Researcher: This site on the type III secretion system invasion protein IagB mixes hydrophobic and charged side chains across helices and loops. How does an antibody Fv cover the greasy parts while satisfying the polar groups that lose their water?

The target is: MKRLLLLWLLLSQGALANCWDSAGHRYHVDPYLLFAIAKVESGMNPHAVGWNRDGTRDVGLMQINSIHFPELQRAGIDEARLMSEPCTSIRVGASILSGMINVYGNNWEAVGAYNAGLKKENYPQRMVYARKVWQTYQHIKTRPAY

The starting Fv is: VH: QVQLQESGPGLVKPSETLSLTCTVSGFSISRYNWHWVRQAPGKGLEWLGVINGRGRAIYNTPFTSRLTISVDTSKNQFSLKLSSVTAADTAVYYCARLGIFGDAHWGQGTLVTVSS VL: EIVLTQSPDFQSVTPKEKVTITCRASQSIFEFLHWYQQKPDQSPKLLIKHASELVSGIPSRFSGSGSGTDFTLTINSLEAEDAATYYCQQDLSSPLTFGQGTKLEIK

Co-folded model of the target and the binder:
Amino acid sequence: MKRLLLLWLLLSQGALANCWDSAGHRYHVDPYLLFAIAKVESGMNPHAVGWNRDGTRDVGLMQINSIHFPELQRAGIDEARLMSEPCTSIRVGASILSGMINVYGNNWEAVGAYNAGLKKENYPQRMVYARKVWQTYQHIKTRPAY
Amino acid sequence: QVQLQESGPGLVKPSETLSLTCTVSGFSISRYNWHWVRQAPGKGLEWLGVINGRGRAIYNTPFTSRLTISVDTSKNQFSLKLSSVTAADTAVYYCARLGIFGDAHWGQGTLVTVSS
Amino acid sequence: EIVLTQSPDFQSVTPKEKVTITCRASQSIFEFLHWYQQKPDQSPKLLIKHASELVSGIPSRFSGSGSGTDFTLTINSLEAEDAATYYCQQDLSSPLTFGQGTKLEIK
Repeated sequence: MKRLLLLWLLLSQGALANCWDSAGHRYHVDPYLLFAIAKVESGMNPHAVGWNRDGTRDVGLMQINSIHFPELQRAGIDEARLMSEPCTSIRVGASILSGMINVYGNNWEAVGAYNAGLKKENYPQRMVYARKVWQTYQHIKTRPAY
Repeated sequence: QVQLQESGPGLVKPSETLSLTCTVSGFSISRYNWHWVRQAPGKGLEWLGVINGRGRAIYNTPFTSRLTISVDTSKNQFSLKLSSVTAADTAVYYCARLGIFGDAHWGQGTLVTVSS
Repeated sequence: EIVLTQSPDFQSVTPKEKVTITCRASQSIFEFLHWYQQKPDQSPKLLIKHASELVSGIPSRFSGSGSGTDFTLTINSLEAEDAATYYCQQDLSSPLTFGQGTKLEIK
């Protein structure tokens, strides 16, 4: 169980406190990174929906792209659950991030791939997203006990 | 506290296989990403590759045909094998955990000499 | 591959002087640049992470600056114990790469 009181004050907005740690341990990713991604992706809004130029949409706290919905449906996770169950969104996001780390290694390009995917031409977008997540993480890390 | 310790033969003959093991204590090896880095005498640091706790490895390009990194979760160890060695492979070999948030942990390093 | 080029390769410095070491990346790496110190027969020791963040326990005479392609490590009052080789390192993308090193000697 996480015992970082300052971090709890920054990350905890009600019932989500254990989900960051649980998803991080399950998928071998840093819980602070997951929280930073959620802030970047949805501003911590579990009901966020974004529409992409290619007709796909990004859903929920971790902005899960609809390209993943067929696989998630086979696991019993539909779009409604991604929005109504923030911890499910966190676990799915952690799984996606872990997959990017498996492709790129333990580096910031893997973080960028969470948003910009694996296509070679998207390297600039991976770099920009990685920096945005890093900047958000730095803000979380340096925030005092407010 | 994560601690890493390299072990293996300090002398390897040319054309043979260099084999090293890194023993990890303080944390489960399955939870992180683990690196091998080497340093030829008087030279700089050279990244060899990384492996995750499930055995997925990524290698630096010059080594892809000769290098194998593996993990043994039952012993909390990860290993390096470099085949067809030459004198150019003489170096201090380090195992390391290099976290992207700056949680770097290095082994003490072990010198491997490739000589007849 | 992201190439990191350090300058100078070698510098002989008097104690208490200010020392500046530079690292140039072959492409933008934003702030994903780290500085290591390595003394003879020792493992690398992390000094600065993410271009400018001093690692806990490292003396405040060490500082880092820069972003994008140009980075600087500064030692503001060199002490004898600072004689070492210094490396920059990037972890934006694989392969992870190091600069060629800057050796500092006292006097």

Modeller: The structures and effects on binding are all predictions, with no assay behind them. H: and L: mark the antibody's heavy and light chains, and unprefixed residues belong to the target. Numbering is sequential along each chain.

Researcher: Should I expect H:N33D with L:F30Y to leave binding intact, or change it?

Modeller: Change it, much for the worse, in the prediction. H:N33 in CDR-H1 rests against N106, and L:F30 in CDR-L1 against M127 and R131. The mutant has no reliable placement. Burying a new charge or hydroxyl could be costly, but I can't separate the two. The starting design remains our reference, the best so far.

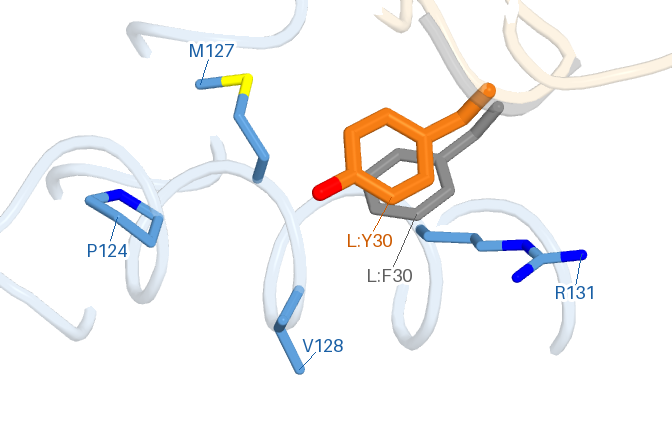
L:F30Y beside M127 and R131, with the old side chain gray, the new one orange and target residues blue. Dashes in these pictures mark polar contacts in a single prediction; only those that persist from model to model count as bonds in the text.

Researcher: Any binding benefit from L:F32R?

Modeller: None, it's a large predicted liability. This CDR-L1 ring lies among W108, A130, R131 and W134, and with arginine no convincing complex emerges. It probably sacrifices aromatic packing while bringing positive charge near R131.

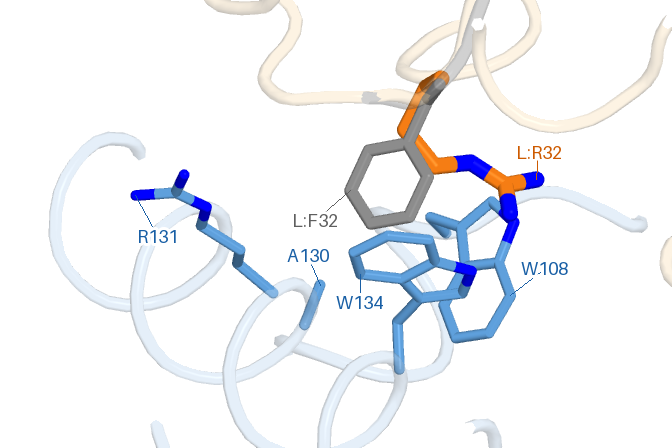
L:F32R overlaid on the reference pose, with W108, A130, R131 and W134.

Researcher: Rank L:F30G against the reference: which binds more strongly?

Modeller: They look equivalent in the model. Glycine only grazes M127 and R131, so the ring's packing there seems dispensable. The reference keeps phenylalanine.

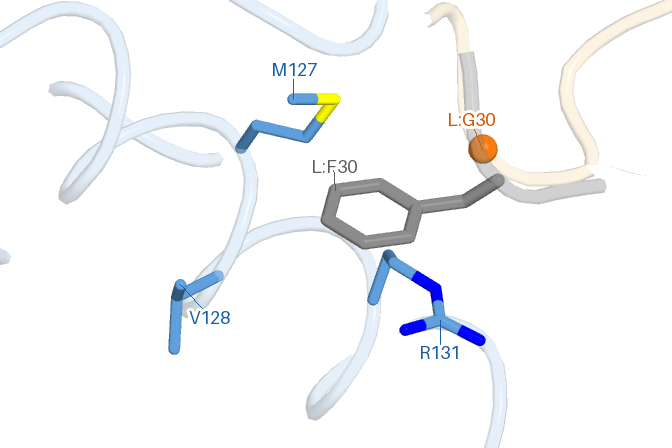
L:F30G beside M127, V128 and R131.

Researcher: Would H:I100H with H:F101K preserve binding or alter it?

Modeller: Predicted binding becomes far worse. In CDR-H3, H:I100 lies along N106, N107 and W108, its backbone hydrogen-bonding to W108, while H:F101 contacts D30, L33, W108 and Y137. The mutant can't be placed with confidence. Polar replacements may suit this largely hydrophobic patch poorly, though either could be responsible.

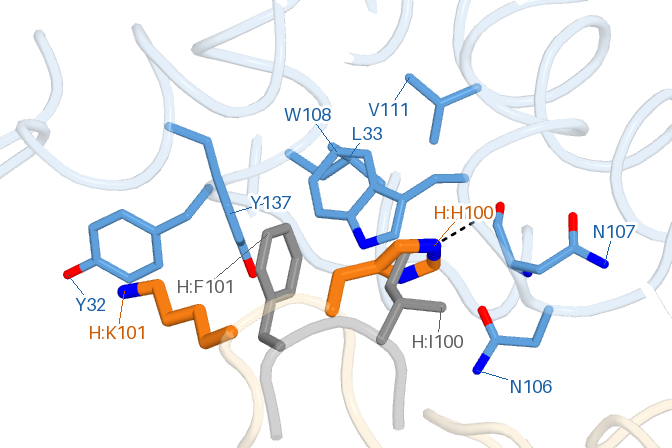
H:I100H and H:F101K among L33, N106, N107, W108 and Y137.

Researcher: Does binding gain anything from H:H35L?

Modeller: No predicted benefit, no harm. The CDR-H1 histidine only brushes N106, and leucine makes no lasting contact. Elsewhere, H:Y32 gains packing with D30, H:I100 with L33 and H:F101 with the target's Y32, while L:L92 loses its packing with W108. The mutation isn't kept.

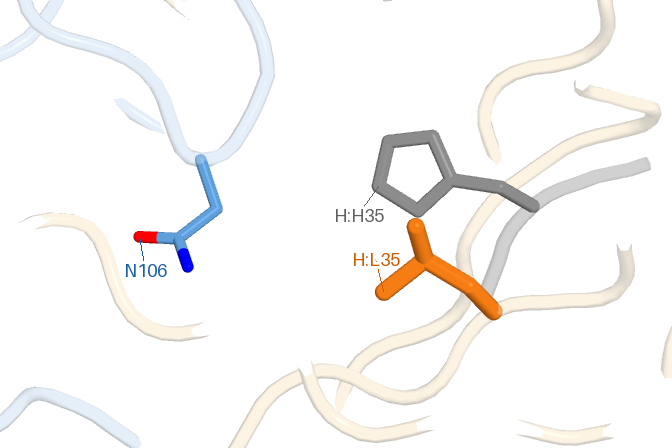
H:H35L near N106.

Researcher: Which binds more strongly, L:D91G or the reference?

Modeller: Neither, by prediction. This CDR-L3 position hydrogen-bonds to W108 backbone to backbone, which glycine does too. H:I100 picks up L33 and L:H50 gains a hydrogen bond to W108, without evident advantage. The reference stands.

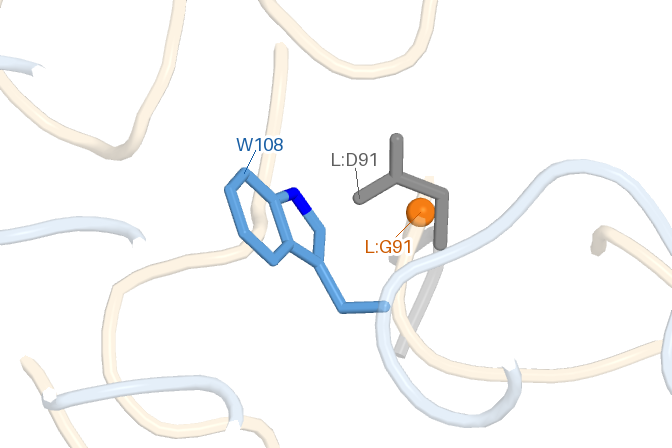
L:D91G beside W108.

Researcher: Should I expect H:N52Q with H:I58L to change binding?

Modeller: Yes, for the better, as modelled. In CDR-H2, H:N52 hydrogen-bonds to N102, whereas the longer glutamine bonds to S98 and lies against H28 and I101. H:L58 touches Y104 just as isoleucine does. H:S30 also gains a hydrogen bond to H25, H:R31 a salt bridge with D21, and H:F101 contact with the target's Y32, while L:L92 loses packing with W108. Glutamine's reach is a plausible cause, but neither mutation is isolated. Both enter the new reference.

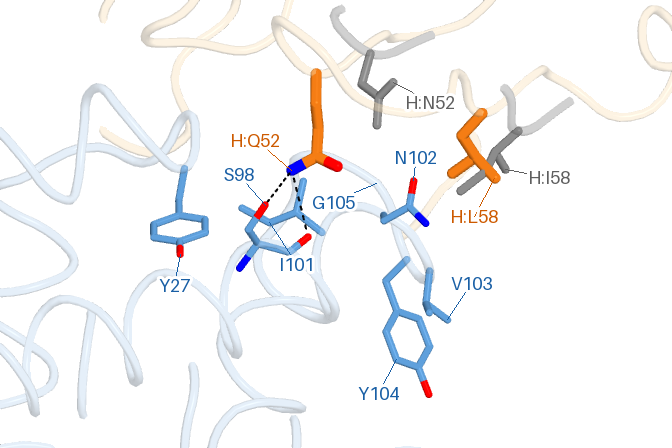
H:N52Q and H:I58L with S98, I101, N102 and Y104.

Researcher: Any benefit from L:S94F?

Modeller: None, the computed loss is severe. This CDR-L3 serine hydrogen-bonds to N107 and the backbone of Y104. Phenylalanine lacks the hydroxyl and may crowd that loop, which could explain why no dependable pose appears.

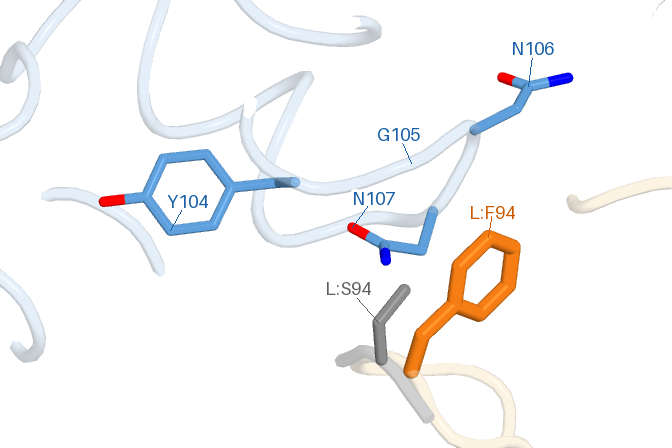
L:S94F beside Y104, G105, N106 and N107.

Researcher: How does H:I100Q rank against the reference?

Modeller: The reference is predicted to bind far more strongly. Its isoleucine fits against L33, N106, N107 and W108, with a backbone hydrogen bond to W108. The mutant's placement is uncertain. Glutamine offers the same backbone, so the branched, nonpolar side chain is probably what matters.

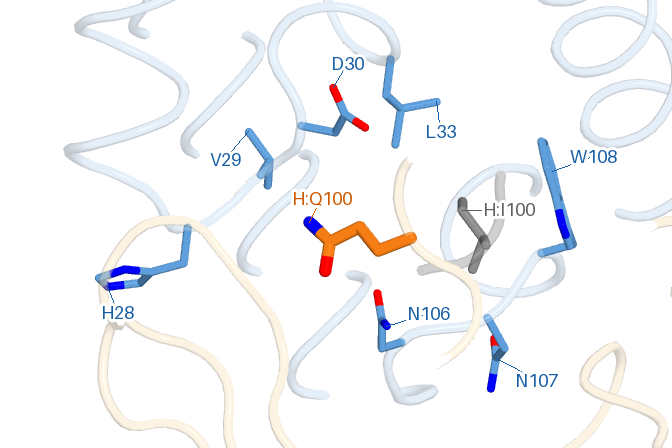
H:I100Q overlaid on the reference pose, with L33, N106, N107 and W108.

Researcher: Does H:F101L leave binding as it is?

Modeller: It improves predicted binding. Leucine keeps the ring's partners, D30, Y32, L33, W108 and Y137, and L:L92 regains packing with W108. The contacts alone hardly explain the gain, though a smaller hydrophobic group may fit more comfortably. This mutant becomes the reference.

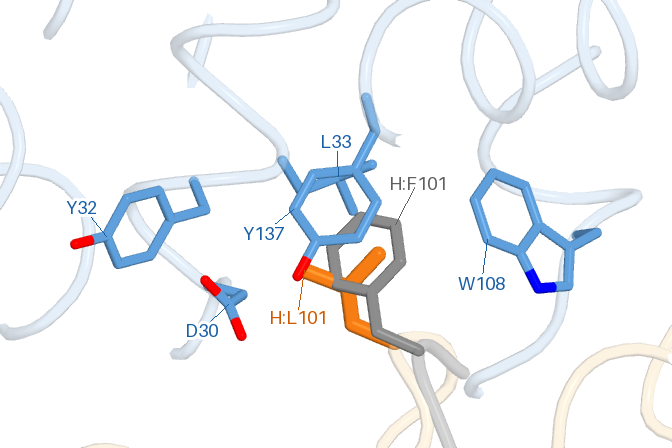
H:F101L among the target's D30, Y32, L33, W108 and Y137.

Researcher: Is there any advantage in H:S30E with H:L101Y?

Modeller: None, the pair is a major liability in the model. In the reference, the backbone of H:S30 bonds to H28, and H:L101 occupies the patch around L33 and W108. The mutant has no trustworthy pose. Tyrosine adds bulk and a hydroxyl to that patch, and glutamate adds charge to CDR-H1, so either might be at fault.

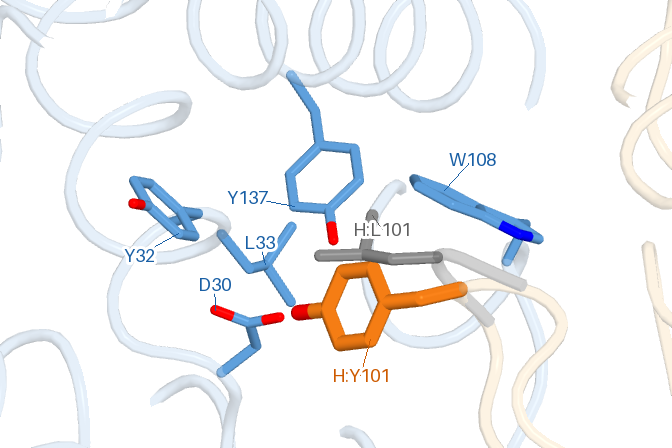
H:L101Y with the target's D30, Y32, L33, W108 and Y137.

Researcher: Rank H:Y32R against the reference: which is stronger?

Modeller: The mutant appears stronger in the prediction. The CDR-H1 tyrosine only skims H28 and D30, whereas arginine lies against D30 and forms a salt bridge with it. Turning a marginal contact into a charge pair likely explains the gain, and the reference now includes it.

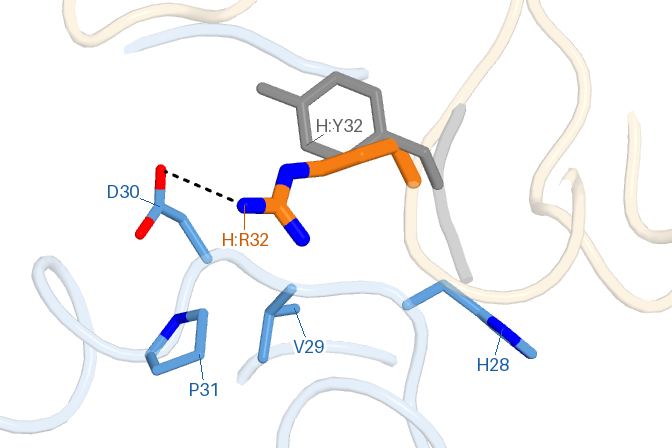
H:Y32R near H28, V29, D30 and P31.

Researcher: On this background, should L:F32R leave binding intact?

Modeller: No, predicted binding is again far worse. The ring here sits against W108 and W134, and arginine leaves the complex unresolved. The heavy-chain gains apparently can't compensate for disturbing that packing.

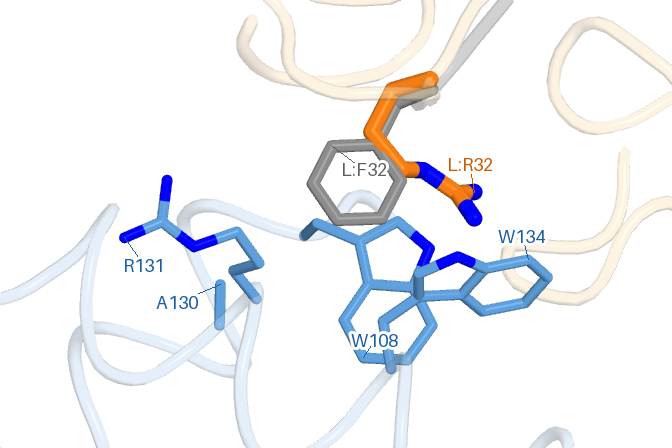
L:F32R among W108, A130, R131 and W134.

Researcher: Any binding benefit from H:R32F?

Modeller: None, it's a predicted liability. Phenylalanine gives up the packing and salt bridge with D30 and scarcely reaches H28. Both aromatics fare worse than arginine here, which supports a role for its charge. Arginine stays.

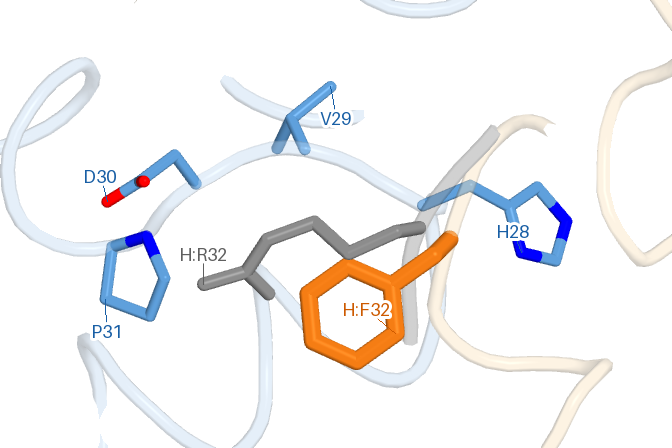
H:R32F near H28 and D30.

Researcher: Which binds more strongly, the reference or H:R31G with H:L101F?

Modeller: The reference, by a wide predicted margin. H:R31 pairs with D21 and leans on H25, while glycine offers only a backbone hydrogen bond to H28. Phenylalanine keeps leucine's partners except the target's Y32. H:S30 also loses its backbone bond to H28, and H:R32 its packing and salt bridge with D30. Loosening of CDR-H1 seems to contribute, but phenylalanine is already the less favored residue at H:101, so I can't blame glycine alone.

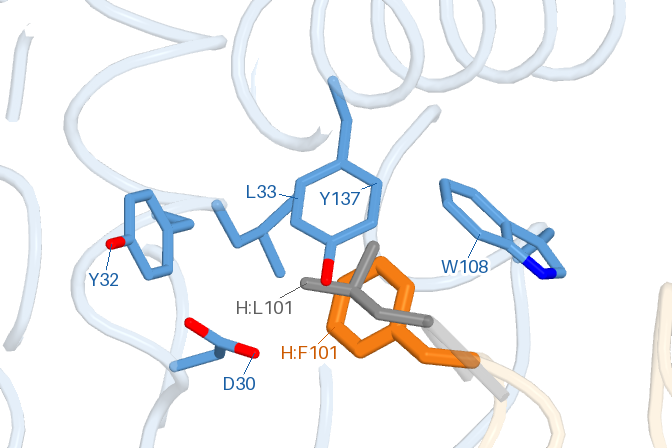
H:L101F among the target's D30, Y32, L33, W108 and Y137.

Researcher: Which design is best overall?

Modeller: The one carrying H:Y32R, H:N52Q, H:I58L and H:F101L. Its predicted binding is far better than the starting design's, and its interface is modelled confidently.

Its sequence is: VH: QVQLQESGPGLVKPSETLSLTCTVSGFSISRRNWHWVRQAPGKGLEWLGVIQGRGRALYNTPFTSRLTISVDTSKNQFSLKLSSVTAADTAVYYCARLGILGDAHWGQGTLVTVSS VL: EIVLTQSPDFQSVTPKEKVTITCRASQSIFEFLHWYQQKPDQSPKLLIKHASELVSGIPSRFSGSGSGTDFTLTINSLEAEDAATYYCQQDLSSPLTFGQGTKLEIK

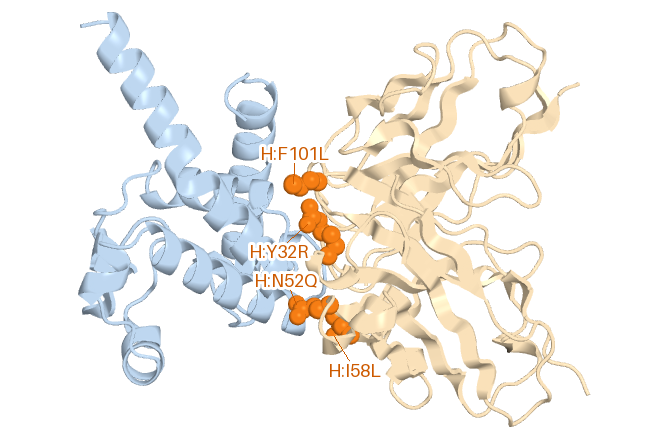
The whole final complex, with the target pale blue, the binder pale orange and side chains that differ from the start as orange spheres.

Researcher: What does this target want from a binder?

Modeller: The predictions favor hydrophobic packing around W108: isoleucine at H:100, leucine over phenylalanine at H:101, and phenylalanine at L:32, which also meets W134. Around that core they favor arginine at H:32 for D30 and a small hydrogen-bonding serine at L:94 for Y104 and N107. Glutamine at H:52, reaching S98, and arginine at H:31, pairing with D21, also look useful, though that evidence comes from double mutants.

The side chains at L:30, L:91 and H:35 seem less important, judging by one tolerated replacement each. The predictions argue against putting charged or polar side chains in the core, adding bulk at L:94, or giving up the CDR-H1 salt bridges.